Side-chain substitutions in a minibinder for cytochrome oxidase complex assembly protein 1

The starting design is a helical, 63-residue minibinder that lays its fourth helix against cytochrome oxidase complex assembly protein 1 from Pseudomonadota. The structures and binding effects described here are all predictions, and experiments might show something different.

Target sequence: MSVLIEDKQNALERRWRKRSLWALLFLVPISLLSISYRDINELIRYRDMLPVDVAAGETKHYGGSDWQFQGLRKVEGIRPGRLPPGSVPIIARFVVEIGDPDLQNLWLMCAIKLTDRAGRTWYPSSVPGMPSPQPGIETCSSTAFSGAQKGERRVIEENYLVPSDVADELVATLGMHSERPFYLRFAKP

Starting binder sequence: MSFEELFEEIARDFYLEKRGEDFDDYYEEHPNFGFDEAIMAAVDEDEYIEFYNKLMKEYKKRQ

This is the structural model for those sequences.
């Protein structure tokens, strides 16, 4: 009697142990994948992670408006010694036709960056001795607060200071909080 | 007051409120950033959104 009861208890205990092991085998990887999936989705939603390549001269809808990259140009005529040695001032120029005029919300965290082949990034910066911008030319942030209306065309320029050895390989990118995880990566026009 | 001056005023007040520190000290340590980029890097994204909402509110008052 007691031997049969002990055998049943041992067999049932082994069955539950095997089921628990199989459950752990599936529950652990499923839990890890679920946590990783949520974390990856949040990272993608909150960062500029997915490039959309924009062809030379292409107008691309982004941030509720239509963007066209005009190119990068090196700035000439700054007096020698005003700039750090081995640096080159660069201006990135865009033309934007305003679509949705809710720019303050749509262009939150507007980021126009330059990147080299190694993945280094340069942000807009103050450049010593830079000529005054032409009237009506503004930065992304200033344009967002300018009161621009649907159908208006605005010229946006950003200034950069980059090492001379990368100045000819830079790629312009545009990111906005509202468009995450997608950002634009512009071919040279 | 220009938009740039308003932006800088609100950013300095915000950073002092959130960190208890002078934002100009942070900005001077990061010479590769413009002022706008410096504040964006100095605070968390949720804090930057809070700052940006204050900026929008103050800008509308001065329209």
């Amino acid at each position: 009697m007691s031997v049969l009861i002990e055998d049943k208890q041992n067999a049932l205990e082994r069955r539950w142990r095997k089921r628990s092991l199989w459950a752990l085998l599936f529950l652990v990887p499923i839990s890890l994948l679920s946590i990783s999936y949520r974390d990856i989705n949040e990272l993608i939603r909150y960062r500029d992670m997915l490039p959309v390549d924009v062809a030379a001269g292409e107008t691309k809808h982004y941030g509720g408006s239509d963007w066209q990259f005009q190119g990068l140009r090196k700035v000439e005529g700054i007096r020698p010694g005003r700039l750090p040695p081995g640096s080159v001032p660069i201006i990135a120029r865009f033309v934007v036709e305003i679509g949705d005029p809710d720019l303050q919300n749509l262009w939150l965290m507007c980021a126009i960056k330059l990147t080299d082949r190694a993945g280094r990034t340069w942000y807009p910066s103050s450049v010593p001795g830079m000529p005054s911008p032409q009237p009506g030319i503004e930065t992304c942030s200033s344009t967002a607060f300018s009161g621009a209306q649907k159908g208006e065309r605005r010229v946006i320029e950003e200034n950069y200071l980059v090492p001379s050895d990368v100045a000819d390989e830079l790629v312009a990118t545009l990111g906005m909080h509202s468009e995450r995880p997608f950002y634009l990566r512009f071919a040279k026009p | 007051m220009s938009f740039e001056e308003l932006f800088e005023e609100i950013a300095r007040d915000f950073y002092l409120e959130k960190r208890g520190e002078d934002f100009d000290d942070y900005y001077e340590e990061h010479p590769n950033f413009g002022f706008d980029e410096a504040i964006m890097a100095a605070v968390d994204e949720d804090e930057y959104i809070e700052f940006y909402n204050k900026l929008m509110k103050e800008y509308k008052k001065r329209q």

Along binder helix 4, E45 forms a salt bridge with target R180 and a hydrogen bond with target H177. Binder Y48, I49 and Y52 cover target L108, while binder Y52, L55, M56 and Y59 gather around target F145, joined by F3 from helix 1. Binder helix 3 and the loop before it meet target M109, Y123 and P124.

Trial 1. What does M56H, in binder helix 4, do?

Result: Computed binding goes down sharply. Methionine lies against target Q104 and F145, but with histidine the binder cannot be placed reliably. A rigid, polar ring may be a poor substitute for a flexible chain here.

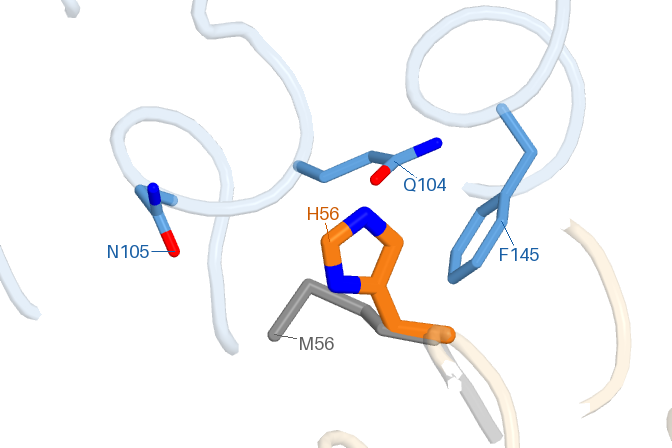
M56H beside target Q104, N105 and F145, with the old side chain gray, the new one orange and target residues blue. The close-ups each come from a single predicted structure, whose polar contacts are dashed; the text counts only contacts that most of the models share.

Trial 2. How does K60N, near the end of helix 4, compare with the start?

Result: It is expected to be a much stronger binder and becomes the best design so far. Lysine only grazes target Q104, whereas asparagine hydrogen-bonds to it. The shorter side chain probably holds its amide at a good distance from the glutamine, with less motion to give up on binding.

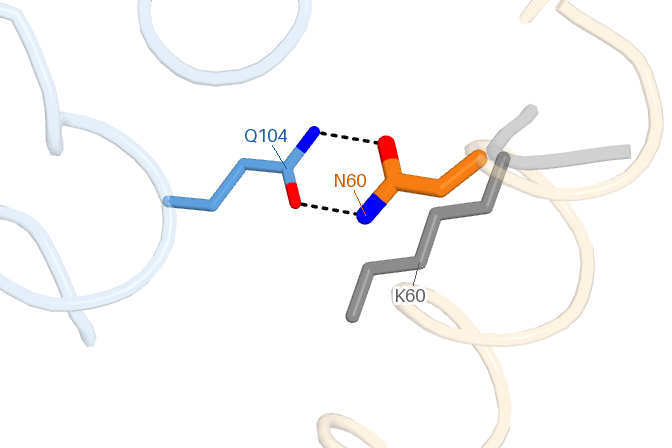
K60N beside target Q104.

Trial 3. With N60 carried forward, what follows from Y52L in the middle of helix 4?

Result: The variant comes out far behind in the prediction. Tyrosine nestles among target Q104, L108 and F145 and hydrogen-bonds to the Q104 backbone. Leucine lacks both its reach and its hydroxyl, which may be why no dependable arrangement of the complex emerges.

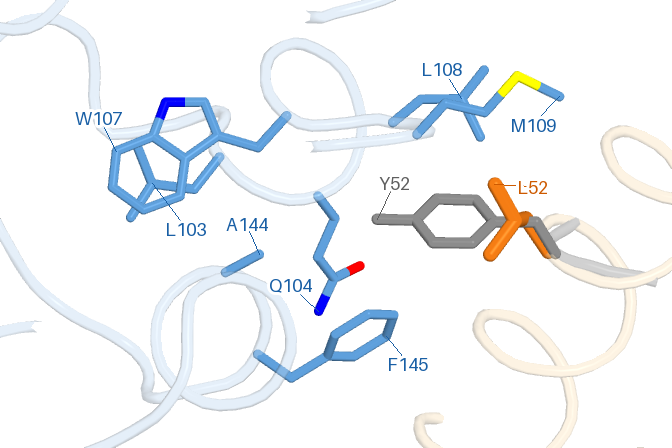
Y52L laid onto the earlier design's pose, with target L103, Q104, W107, L108, M109, A144 and F145.

Trial 4. What happens with Y59D, two turns farther along?

Result: It is predicted to weaken binding greatly. Tyrosine rests on target F145 and hydrogen-bonds to its backbone, while the aspartate variant's position on the target is uncertain. A short, charged side chain is unlikely to cover a phenyl ring or stand in for the hydroxyl as a donor.

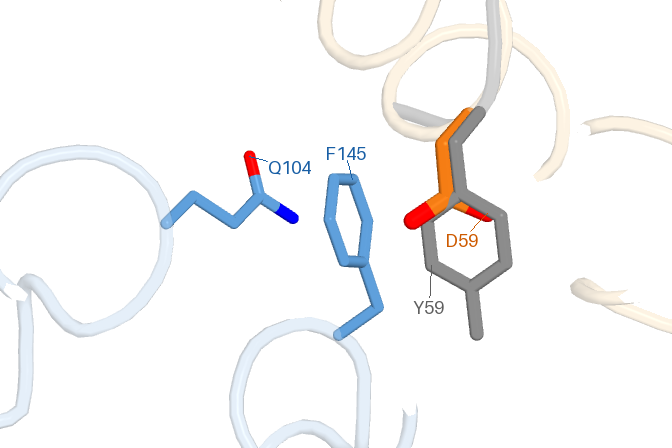
Y59D laid onto the earlier design's pose, with target Q104 and F145.

Trial 5. What is the effect of L55I in helix 4?

Result: Computed binding goes down. Both isomers contact target F145, so the contacts leave the loss unexplained. Isoleucine branches closer to the backbone and may fit the ring or the helix less comfortably.

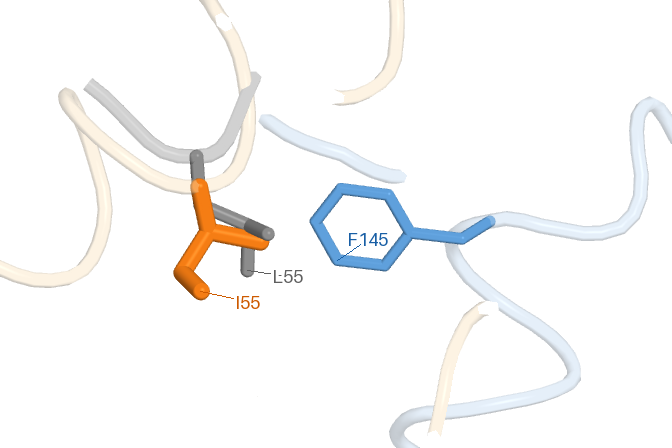
L55I beside target F145.

Trial 6. How does F33N, in the loop before helix 3, fare?

Result: Predicted binding is about the same, so F33 stays. In the best design so far, phenylalanine merely brushes target P124, S125 and S126, and asparagine does likewise. The aromatic ring appears dispensable.

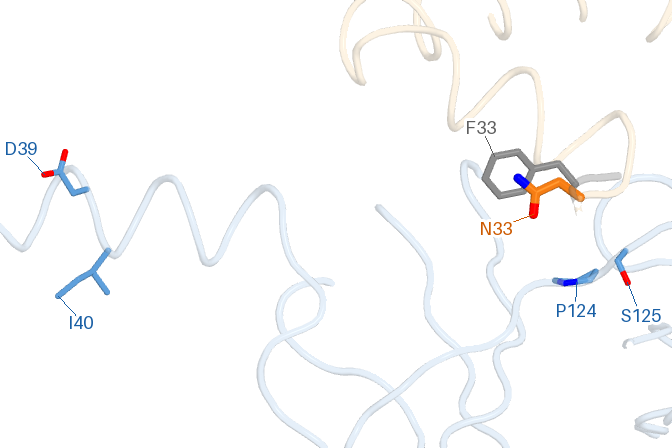
F33N with target D39, I40, P124 and S125.

Trial 7. What about a larger ring at that position, F33W?

Result: The two designs are roughly level in the prediction. Tryptophan skims target S125 and S126 and loses the faint touch on P124. Elsewhere, binder E45 gains contact with target Y46, without evident net benefit.

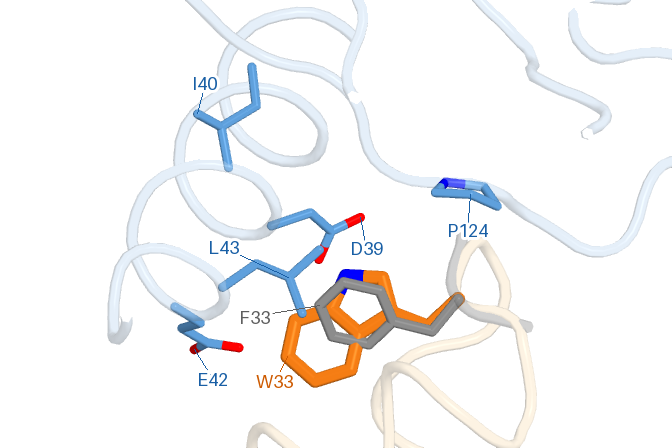
F33W with target D39, I40, E42, L43 and P124.

Trial 8. What does adding a hydroxyl through F33Y do?

Result: Computed binding hardly moves, and F33 is again retained. Tyrosine makes the same glancing contacts with target P124, S125 and S126, and its hydroxyl finds no steady partner on the target.

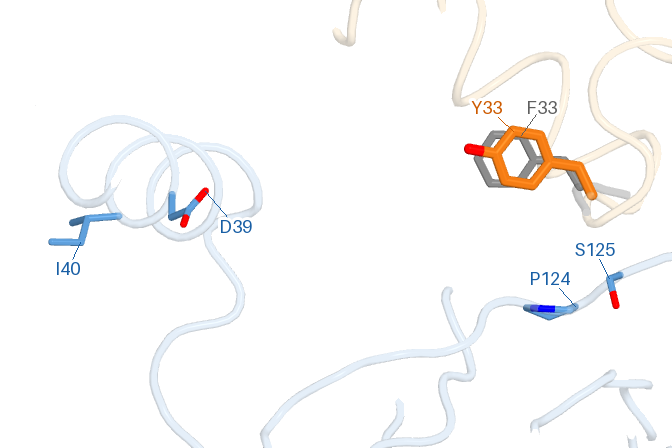
F33Y with target D39, I40, P124 and S125.

Trial 9. Back in helix 4, how does M56K compare?

Result: It is predicted to boost binding, making M56K/K60N the best design so far. Lysine keeps methionine's contacts with target Q104 and F145 and adds a hydrogen bond to target N105. Its flexible carbon chain seems to do methionine's job while delivering an amino group to a polar neighbor.

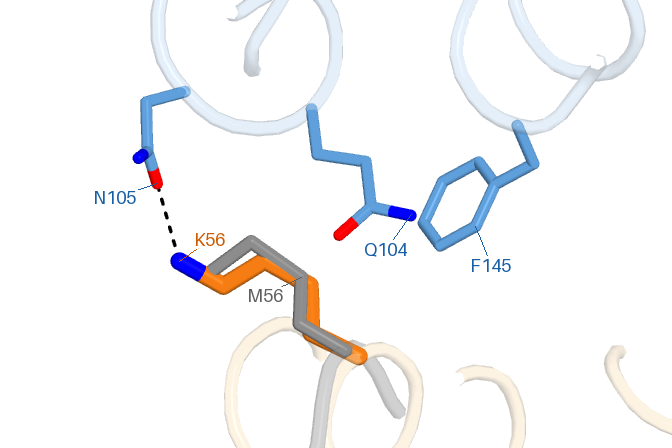
M56K with target Q104, N105 and F145.

Trial 10. With K56 and N60 in place, what does L55Y in helix 4 do?

Result: This variant is expected to be a weaker binder. Tyrosine meets target F145 as leucine does, but binder E4 loses a hydrogen bond to target S142. The larger ring may disturb how the neighboring parts of the binder sit.

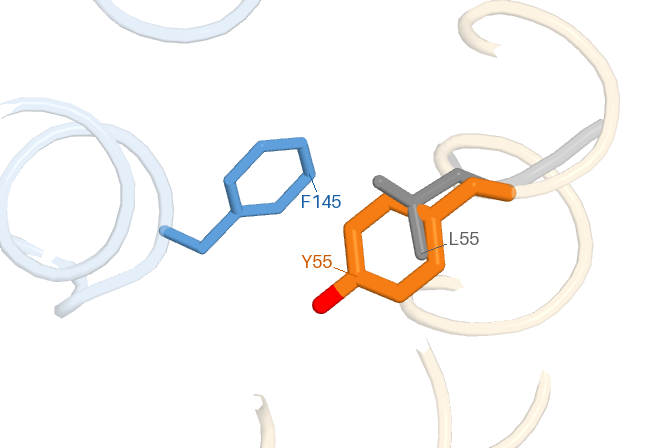
L55Y beside target F145.

Trial 11. What comes of A41H in helix 3?

Result: Predicted binding is essentially unchanged, so A41 stays. Alanine has no lasting contact with the target, whereas histidine leans on target Y123. The added contact may be worth no more than the cost of drawing a polar ring partly out of water.

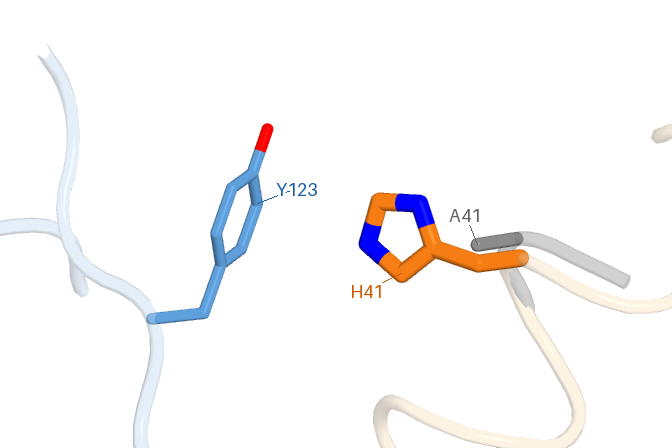
A41H beside target Y123.

Trial 12. How does K56Y in helix 4 fare?

Result: It is predicted to diminish binding severely. Tyrosine still lies against target Q104 and F145 but lacks lysine's hydrogen bond to N105. Binder Y59 also loses its bond to the target F145 backbone, and binder N60 its bond to target Q104, although binder I49 gains contact with target L108. The bulky ring probably pushes its neighbors out of register.

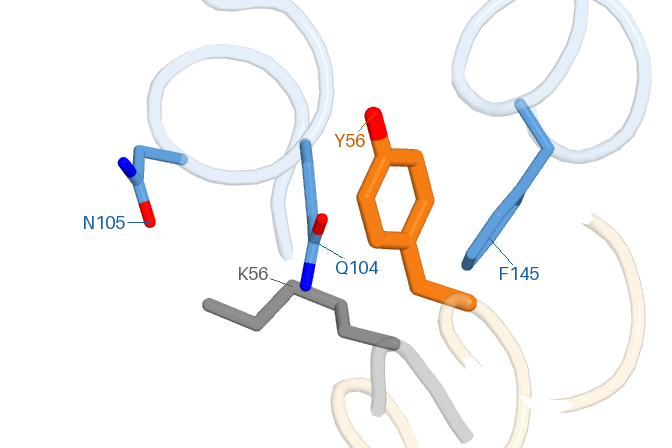
K56Y with target Q104, N105 and F145.

Trial 13. What is the effect of H30N, in the loop after helix 2?

Result: Computed binding holds about steady, and H30 is kept. Neither side chain engages the target consistently, which likely explains the indifference.

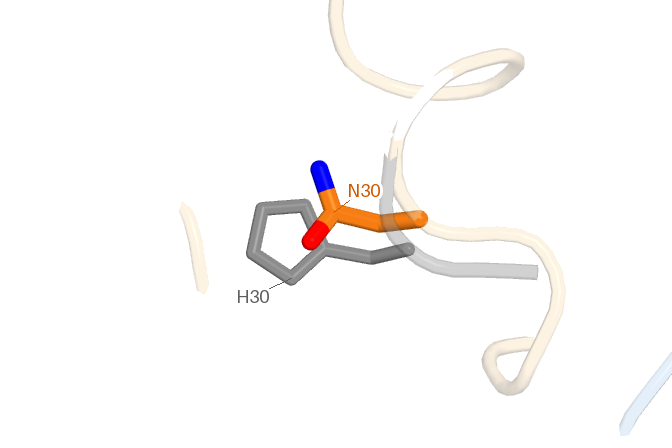
H30N, with no target residue near enough to be drawn.

Trial 14. What happens when F33G removes a loop side chain altogether?

Result: The variant comes out behind in the prediction. In the best design so far, phenylalanine now rests on target Y123, while glycine only grazes target P124 and S125. Since asparagine is tolerated with similarly faint contacts, the likelier cause is glycine's flexibility, which could loosen the loop where binder G34 bonds to the target P124 backbone.

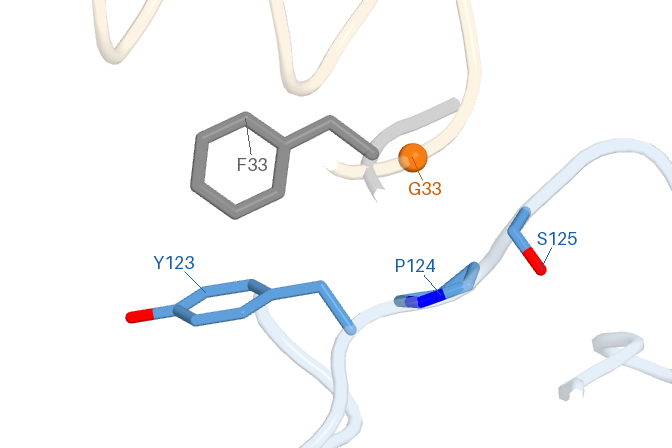
F33G with target Y123, P124 and S125.

Trial 15. What does D36E, early in helix 3, do?

Result: Computed binding goes up, and D36E/M56K/K60N becomes the best design so far. Aspartate scarcely reaches target S141, whereas glutamate hydrogen-bonds to it. The charge is the same, so the extra methylene probably supplies the needed reach. The gain comes despite the loss of the bond between binder E4 and target S142.

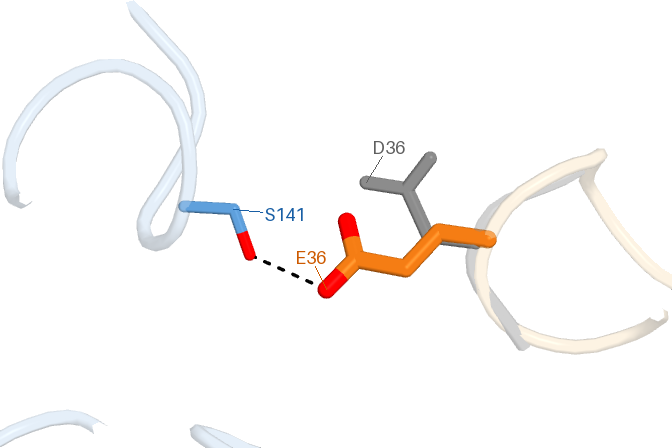
D36E beside target S141.

Trial 16. How does K56Y compare now that E36 is present?

Result: It is expected to be a far weaker binder. Tyrosine again keeps contact with target Q104 and F145 and gives up the N105 bond, and this time the binder shifts on the target. Binder Y27 and Y59 lose their hydrogen bonds to target S126 and the F145 backbone, respectively, and binder E37 comes away from target P124. Binder I49 gains contact with target L108 and binder N53 bonds to target Q104, but these apparently cannot compensate.

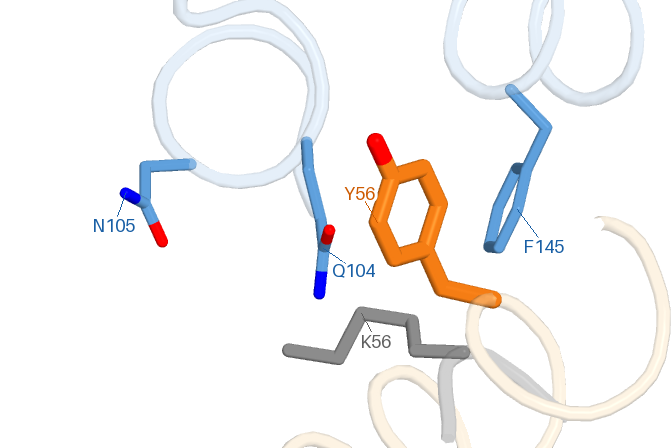
K56Y beside target Q104, N105 and F145.

Trial 17. What follows from F33V in the loop before helix 3?

Result: The prediction shows no clear difference, so F33 stays. Valine trades phenylalanine's contact with target Y123 for light touches on P124, S125 and S126. Binder E4 regains its bond to target S142, while binder E45 loses its bond to target H177. This tolerance supports the idea that glycine's drawback lies in the backbone.

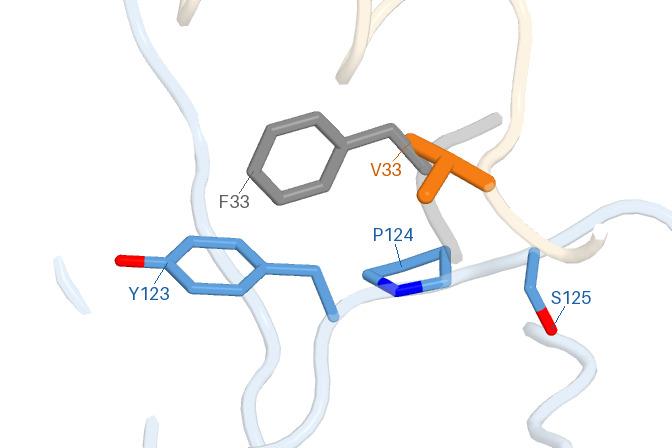
F33V with target Y123, P124 and S125.

The best design overall carries D36E/M56K/K60N. It is expected to be a much stronger binder than the start, and its interface is predicted with confidence.

Final binder sequence: MSFEELFEEIARDFYLEKRGEDFDDYYEEHPNFGFEEAIMAAVDEDEYIEFYNKLKKEYNKRQ

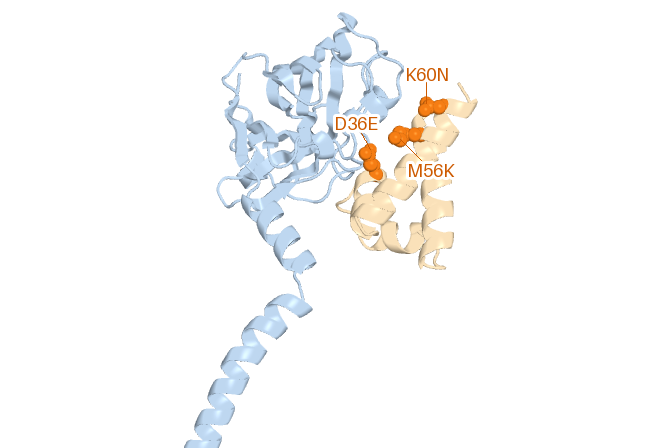
The whole final complex, with the target pale blue, the binder pale orange and the side chains that differ from the start as orange spheres.

Against this target, the predictions favor a helix that covers target L108 and F145 while hydrogen-bonding to the polar groups around them. On the binder, that means tyrosines at 52 and 59, each combining ring contact with a bond to the target backbone, and leucine at 55. It also means polar side chains of suitable length: a flexible lysine at 56 for target N105, asparagine at 60 for target Q104 and glutamate at 36 for target S141. Binder F3, Y27, G34, E37, M40, E45 and Y48 complete the modelled interface, though no trial substitutes them.

Binder positions 30, 33 and 41 are more forgiving, but offer no predicted gain from the residues tried. The predictions disfavor histidine or tyrosine at 56, leucine at 52, aspartate at 59, isoleucine or tyrosine at 55, and glycine at 33.